# Substitutions in a minibinder against a DUF3299 protein

The target was a DUF3299 domain-containing protein from Alphaproteobacteria.

Target sequence: MKHMVAAALLLGPMLALPANAQLIGGGPKQSLKDVWKPAATPTGGTPWRLLESTTETQRVAAGVIYSKPVFPVAVKALAGKEIRVAGWMMPLDKAARQKRFVLLAYPPGCPFHFHAMPNQFIEVLAPAGVPLNERDPLVIAGTLQLTGQDESGIFYRLVNARKV

Starting binder sequence: MEETLAERRAESYRRAFRRRLEEWREAKARGLSLEEFVELKERNRPATRAWIYAEELFYRAVDEEDPEEVADEILRAMAR

Computed backbone of the complex, before any changes:
């Protein structure tokens, strides 16, 4: 019985992971670029491919990384406009209705979640709140602000936002 | 001896998380709810992207028995 029953048990590294690492990591088995695609563009919406075209400059001071965006013309053209973007909610508190959260281009279980560049997420300000949902993709509508010249590391904000 | 970018990010996030956790403990001792504390921190954001990930770490760890260990485990996975 050389059958790999024991080898399958060797995948038990998930048993060594802390519970919170499993919630965030999800244990992906694939290279970063092989299967992970950003959320699909909603009808009439803005694709992540466009938002991801923003680059950054970085400086490091006292062990802290500061980033500034370099917005391409096509992204600048969206500033101040109502847009729709699909993504996954990254909650920032325990509230049942999230008035401020991050919308992620890629699912929170993806292998590069904590490596995400600021062009891969949006700060969402939703005055009426959006129900907490970490599992399913959401479509968020709101007014786009281009941010980050203060080196906050937030390049995109949707204000007056709501779930579509 | 040189830190990778990922290790540098993880250390930056760890420092920001520890500061937030200590500030929460002080606010809790003064009688603030967690919701009140979060709202205060939203008004006083640091100018670094470490802040947003420190908020996520805080959200995930604050109610755990050992928040520092939970955050450390998450950050070690990141640095790999």

All structures were computed, so every effect on binding is a prediction rather than a measurement.

## Binder helices around target I65 and F114

Trial 1, L5N+A54G, gave a much poorer predicted binder than the start. Binder L5, in helix 1, had only grazed target I65, and A54, in helix 3, had no persistent contact. The variant could not be placed reliably, perhaps because glycine destabilized helix 3. The start remained the working design.

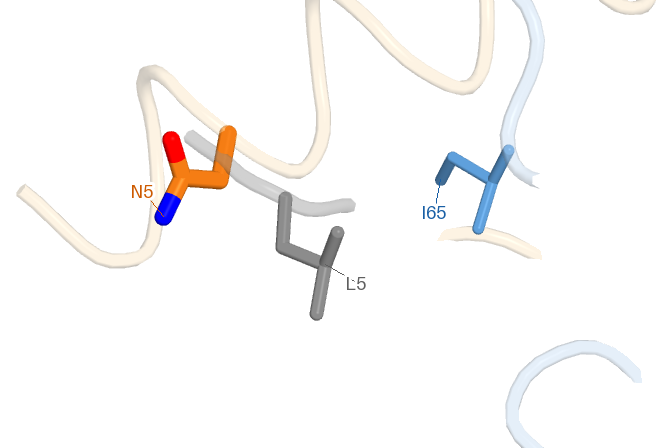
L5N near target I65, overlaid on the earlier pose, with the old side chain gray, the new one orange and the target blue. Throughout, dashed lines are the polar contacts of just the one model drawn; the text goes by what most predictions agree on, which may be fewer bonds.

Trial 2, R8L+E42R+M78L, was also a much poorer predicted binder, with no dependable pose. Binder R8 had skimmed target V60 and G63, and M78 had touched target F114 and H115. In helix 2, binder E42 had formed a salt bridge with target R100, making charge reversal a plausible cause.

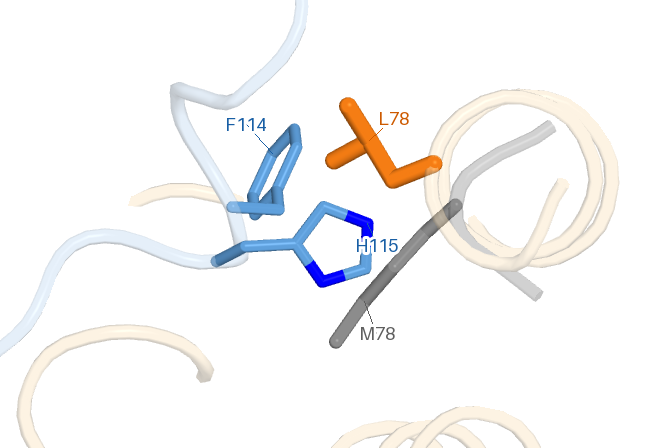
M78L beside target F114 and H115, overlaid on the earlier pose.

In trial 3, E73L+M78Y produced a far poorer predicted binder. Of these helix 4 residues, only M78 had steadily engaged the target, lying against its F114. A rigid ring may have fitted worse than flexible methionine, but the new contacts were uncertain.

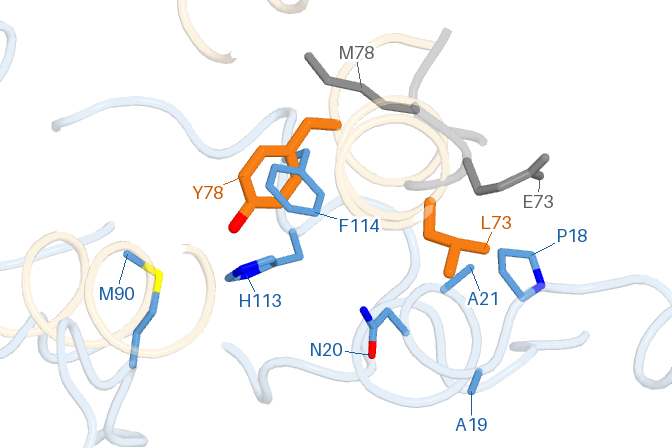
M78Y and E73L overlaid on the earlier pose, with target residues including M90, H113 and F114.

## Helix 3 and the preceding loop

Y59L+I74K+R80L, in trial 4, made a much poorer predicted binder. Binder Y59 had lain along target loop P91–K94 and hydrogen-bonded to target E134, I74 had met target F114, and R80 had no lasting partner. The pose became unreliable, possibly from losing the tyrosine and placing a charge beside an aromatic ring.

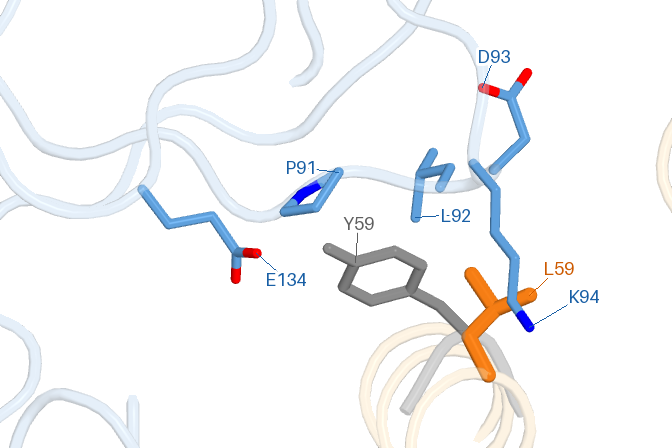
Y59L with target P91, L92, D93, K94 and E134.

Trial 5 introduced T48L+E56T+E73Y, yielding a far poorer predicted binder of uncertain placement. Binder loop residue T48 had rested on target V64 and Y66. Binder E56 had touched target M90, H113 and F114, with a hydrogen bond to H113 that threonine may have been too short to keep.

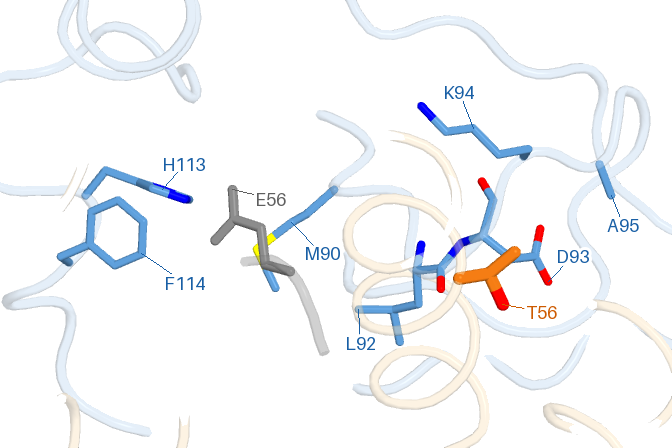
E56T overlaid on the earlier pose, with target residues including M90, H113 and F114.

With Y53S+E55W, trial 6 was again a much poorer predicted binder. Binder Y53 had contacted target F114 and F121 and hydrogen-bonded to the target H113 backbone, while binder E55 had paired with target R100. No clear pose emerged, and loss of either the ring or the charge could explain that.

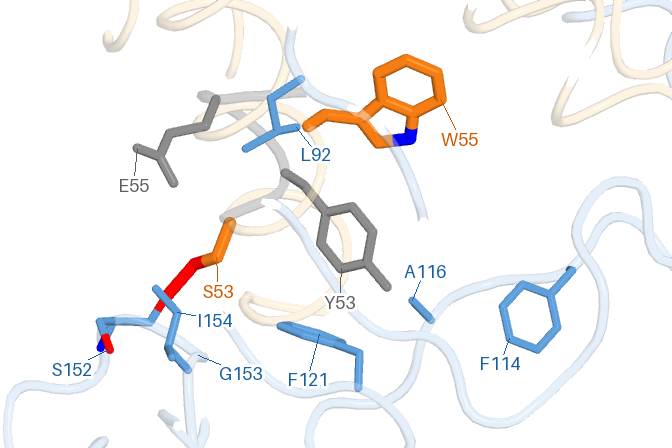
Y53S and E55W with target residues including L92, F114 and F121.

Trial 7, R49A+Y53M, gave a poorer predicted binder, with unresolved contacts. Binder R49 had lain against target P118 and G153 and shared a backbone hydrogen bond with target S152. Alanine could in principle keep that bond but offers little packing surface, and methionine removed the ring at binder position 53.

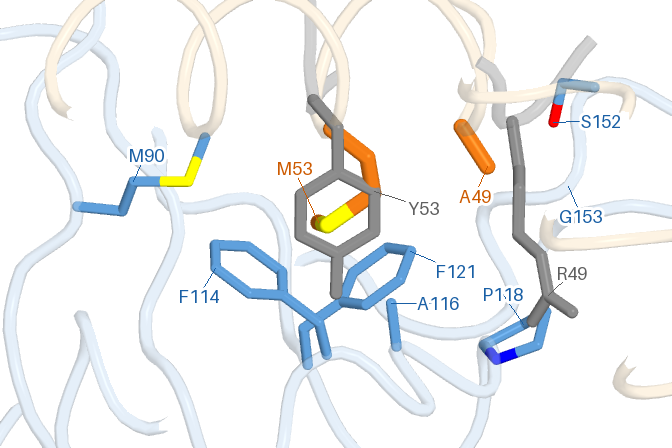
R49A and Y53M with target residues including F114, P118, F121 and S152.

In trial 8, R45L+A47K likewise made a poorer predicted binder without a trustworthy pose. In the binder loop, A47 had made only glancing contacts, whereas R45 had formed a salt bridge with target E123 despite lying near target R100 and R157. Losing that bridge may have outweighed any relief from repulsion.

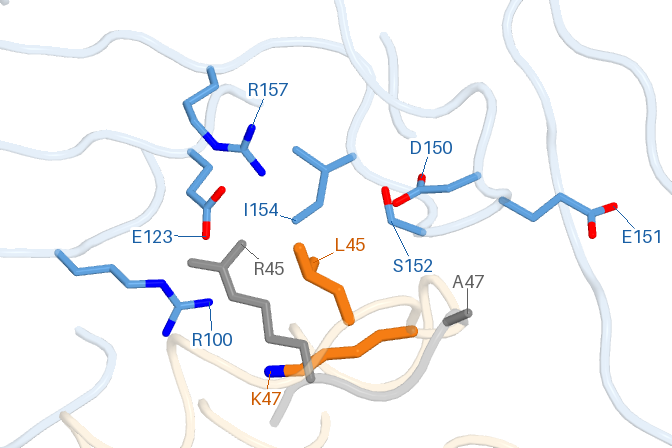
A47K and R45L with target residues including R100, E123, S152 and R157.

## Helix 2 beside target D93 and R100

Trial 9, V38M+E42D, was a comparable predicted binder. Binder M38 retained valine's contact with target D93 and also reached K94. The shorter binder D42 kept the salt bridge to target R100, suggesting that charge mattered more than length there. The start was still the working design.

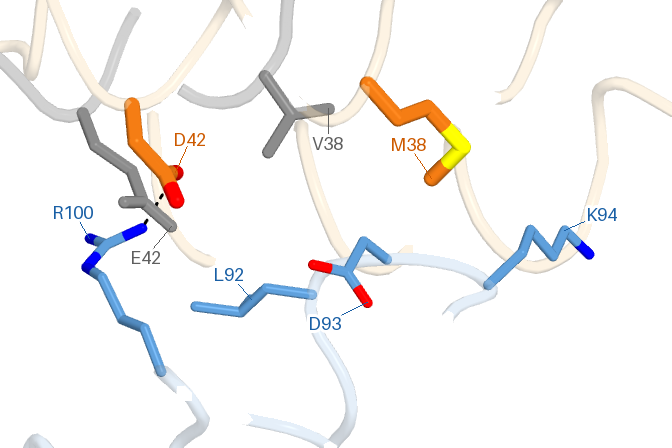
V38M and E42D with target L92, D93, K94 and R100.

## The surface around target M90, F114 and F121

Trial 10 combined Y53F+E64S+V70Y and gave a much better predicted binder, which became the working design. Binder F53 lacked tyrosine's hydrogen bond to the target H113 backbone, but nestled against target M90 and H113 as well as F114 and F121. Binder S64 and Y70, like their predecessors, made no stable target contact.

The pose shifted: binder R8 engaged target I65, binder T48 met target S152, and binder R49 exchanged a salt bridge with target E56 for a hydrogen bond to the target A116 backbone. Binder I52 left target V102. A purely hydrophobic ring plausibly suited this largely nonpolar patch, although Y53F was not tested alone.

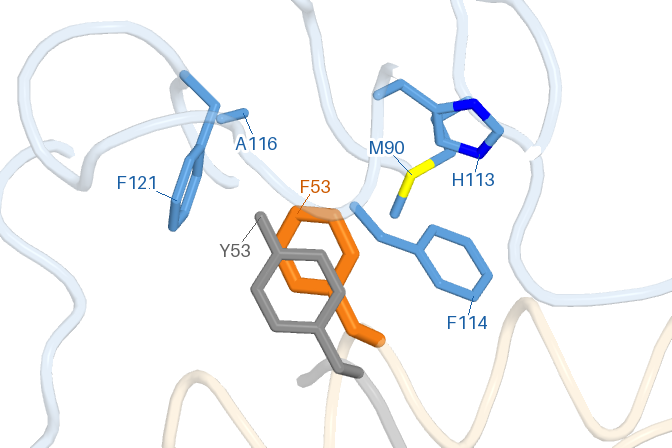
Y53F with target M90, H113, F114, A116 and F121.

In trial 11, K41M+F53Y+Y70V was a far poorer predicted binder than the new working design and could not be positioned with confidence. Binder K41, in helix 2, had no regular target partner. Reversing two of the preceding substitutions suggested that F53, Y70 or both mattered, though K41M confounded the comparison.

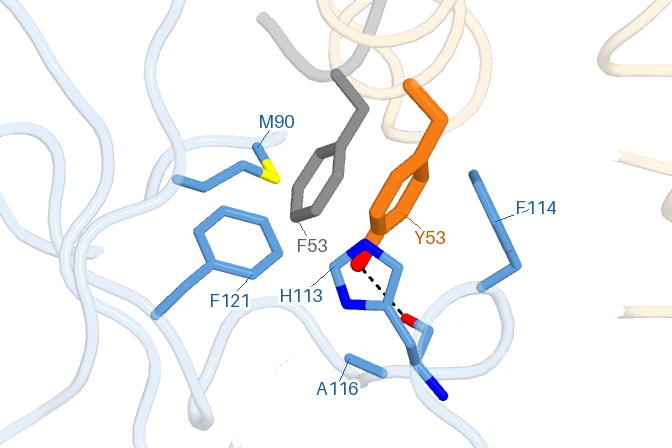
F53Y with target M90, H113, F114, A116 and F121.

A6S+R49A, in trial 12, yielded a much poorer predicted binder with no settled pose. Binder A6 had made no sustained contact, while R49 had engaged target A116, P118, S152 and G153. Both variants containing R49A fared badly, suggesting that the long side chain helped seat helix 3 between these target loops.

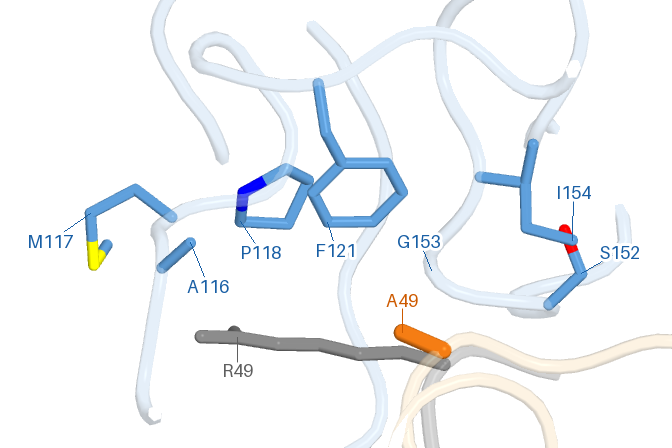
R49A with target residues including A116, P118, S152 and G153.

Trial 13, L34E+F53M+E55M, also made a much poorer predicted binder. It removed the helix 2 leucine touching target K94, the ring against target M90, F114 and F121, and the carboxylate paired with target R100. With the new pose in doubt, any of these losses could have contributed.

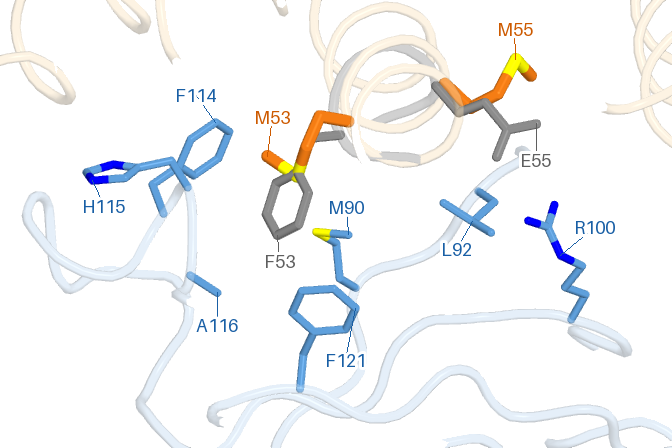
F53M and E55M with target residues including M90, R100, F114 and F121.

Trial 14 introduced R8L+E56F, producing a much better predicted binder that was carried forward as the working design. Binder L8 kept arginine's contacts with target V60 and I65 and added G63. Binder F56 gave up the hydrogen bond to target H113 but extended its packing from M90 and H113 to P91 and F114.

Elsewhere, binder Y59 gained packing against target E134, while binder Y13 lost a hydrogen bond to the target F114 backbone and T48 parted from target S152. Both substitutions replaced a charge facing nonpolar target side chains, a likely benefit, but their shares could not be separated. R8L had also appeared in trial 2, where its companions may have masked any gain.

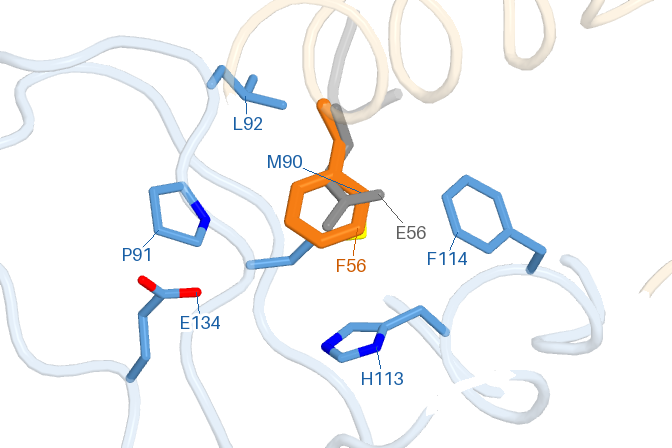
E56F with target residues including M90, P91, H113 and F114.

In trial 15, L5E+F53L was a far poorer predicted binder. Binder E5 stayed against target I65 and added a salt bridge to target K2 and a hydrogen bond to target Q58. Binder L53, however, lost the ring's contacts with target M90, F114 and F121. As the pose moved, binder F56 left target P91 and H113, binder Y13 left target F114, and binder E42 approached the like-charged target D93. The new polar contacts apparently could not offset the disrupted hydrophobic cluster.

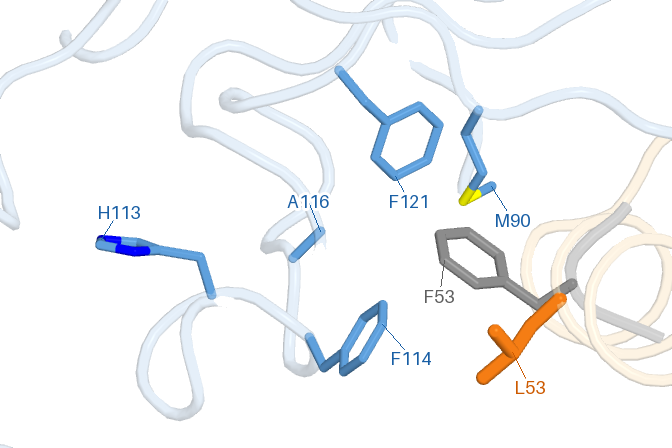
F53L with target M90, H113, F114, A116 and F121.

## Contacts near target H115 and E134

With A77Q+M78L, trial 16 was neither a clearly better nor a poorer predicted binder, and the working design was kept. Binder Q77 lost alanine's faint contact with target H115. Binder L78 lay against target F114 and H115 without the earlier backbone hydrogen bond to H115. This tolerance suggested that M78L was not the main problem in trial 2.

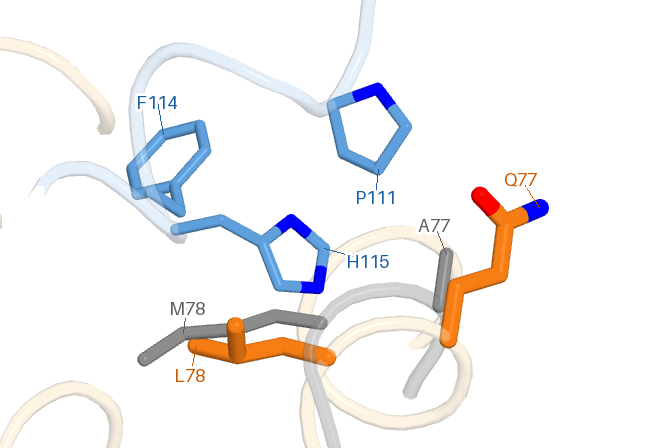
M78L and A77Q with target P111, F114 and H115.

Trial 17, Y13E+R45I+Y59K, gave a much poorer predicted binder whose placement was ambiguous. Binder Y13 had touched target F114, R45 had paired with target E123, and Y59 had covered target P91, D93, K94 and E134. Exchanging two rings for charges while removing a salt bridge probably disturbed several parts of the interface together.

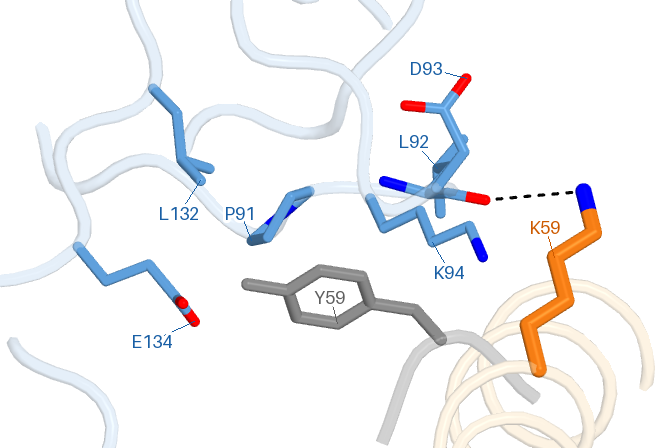
Y59K with target residues including P91, D93, K94 and E134.

## The interface as a whole

The best design came from trial 14. It carried R8L+Y53F+E56F+E64S+V70Y and was a much better predicted binder than the start, with a confidently modelled interface.

Final binder sequence: MEETLAELRAESYRRAFRRRLEEWREAKARGLSLEEFVELKERNRPATRAWIFAEFLFYRAVDSEDPEEYADEILRAMAR

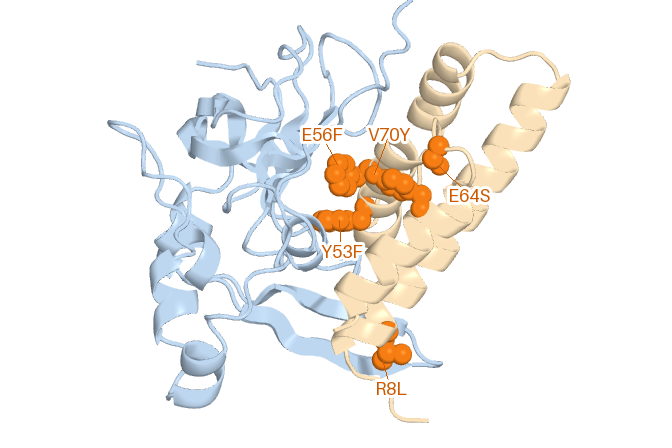
The final complex, with the target pale blue, the binder pale orange and side chains that differ from the start as orange spheres.

The predictions favored a hydrophobic center on binder helix 3, with phenylalanines at 53 and 56 covering target M90, P91, H113, F114 and F121. Binder Y13, L57, I74 and methionine or leucine at 78 surrounded target F114, while binder leucines 5 and 8 met a second nonpolar patch around target I65.

Around that center, the favored designs kept complementary charges: acidic binder residues at 42 and 55 for target R100, binder R45 for target E123, R60 for target E134, and D63 for target K94. They also retained the binder's long R49 and aromatic Y59 against the target loops.

The predictions argued against tyrosine or a nonaromatic residue in place of binder F53, alanine at 49, a positive charge at 42 or 74, and removal of R45, E55 or Y59. Because every trial combined substitutions, these preferences for individual positions remain inferences.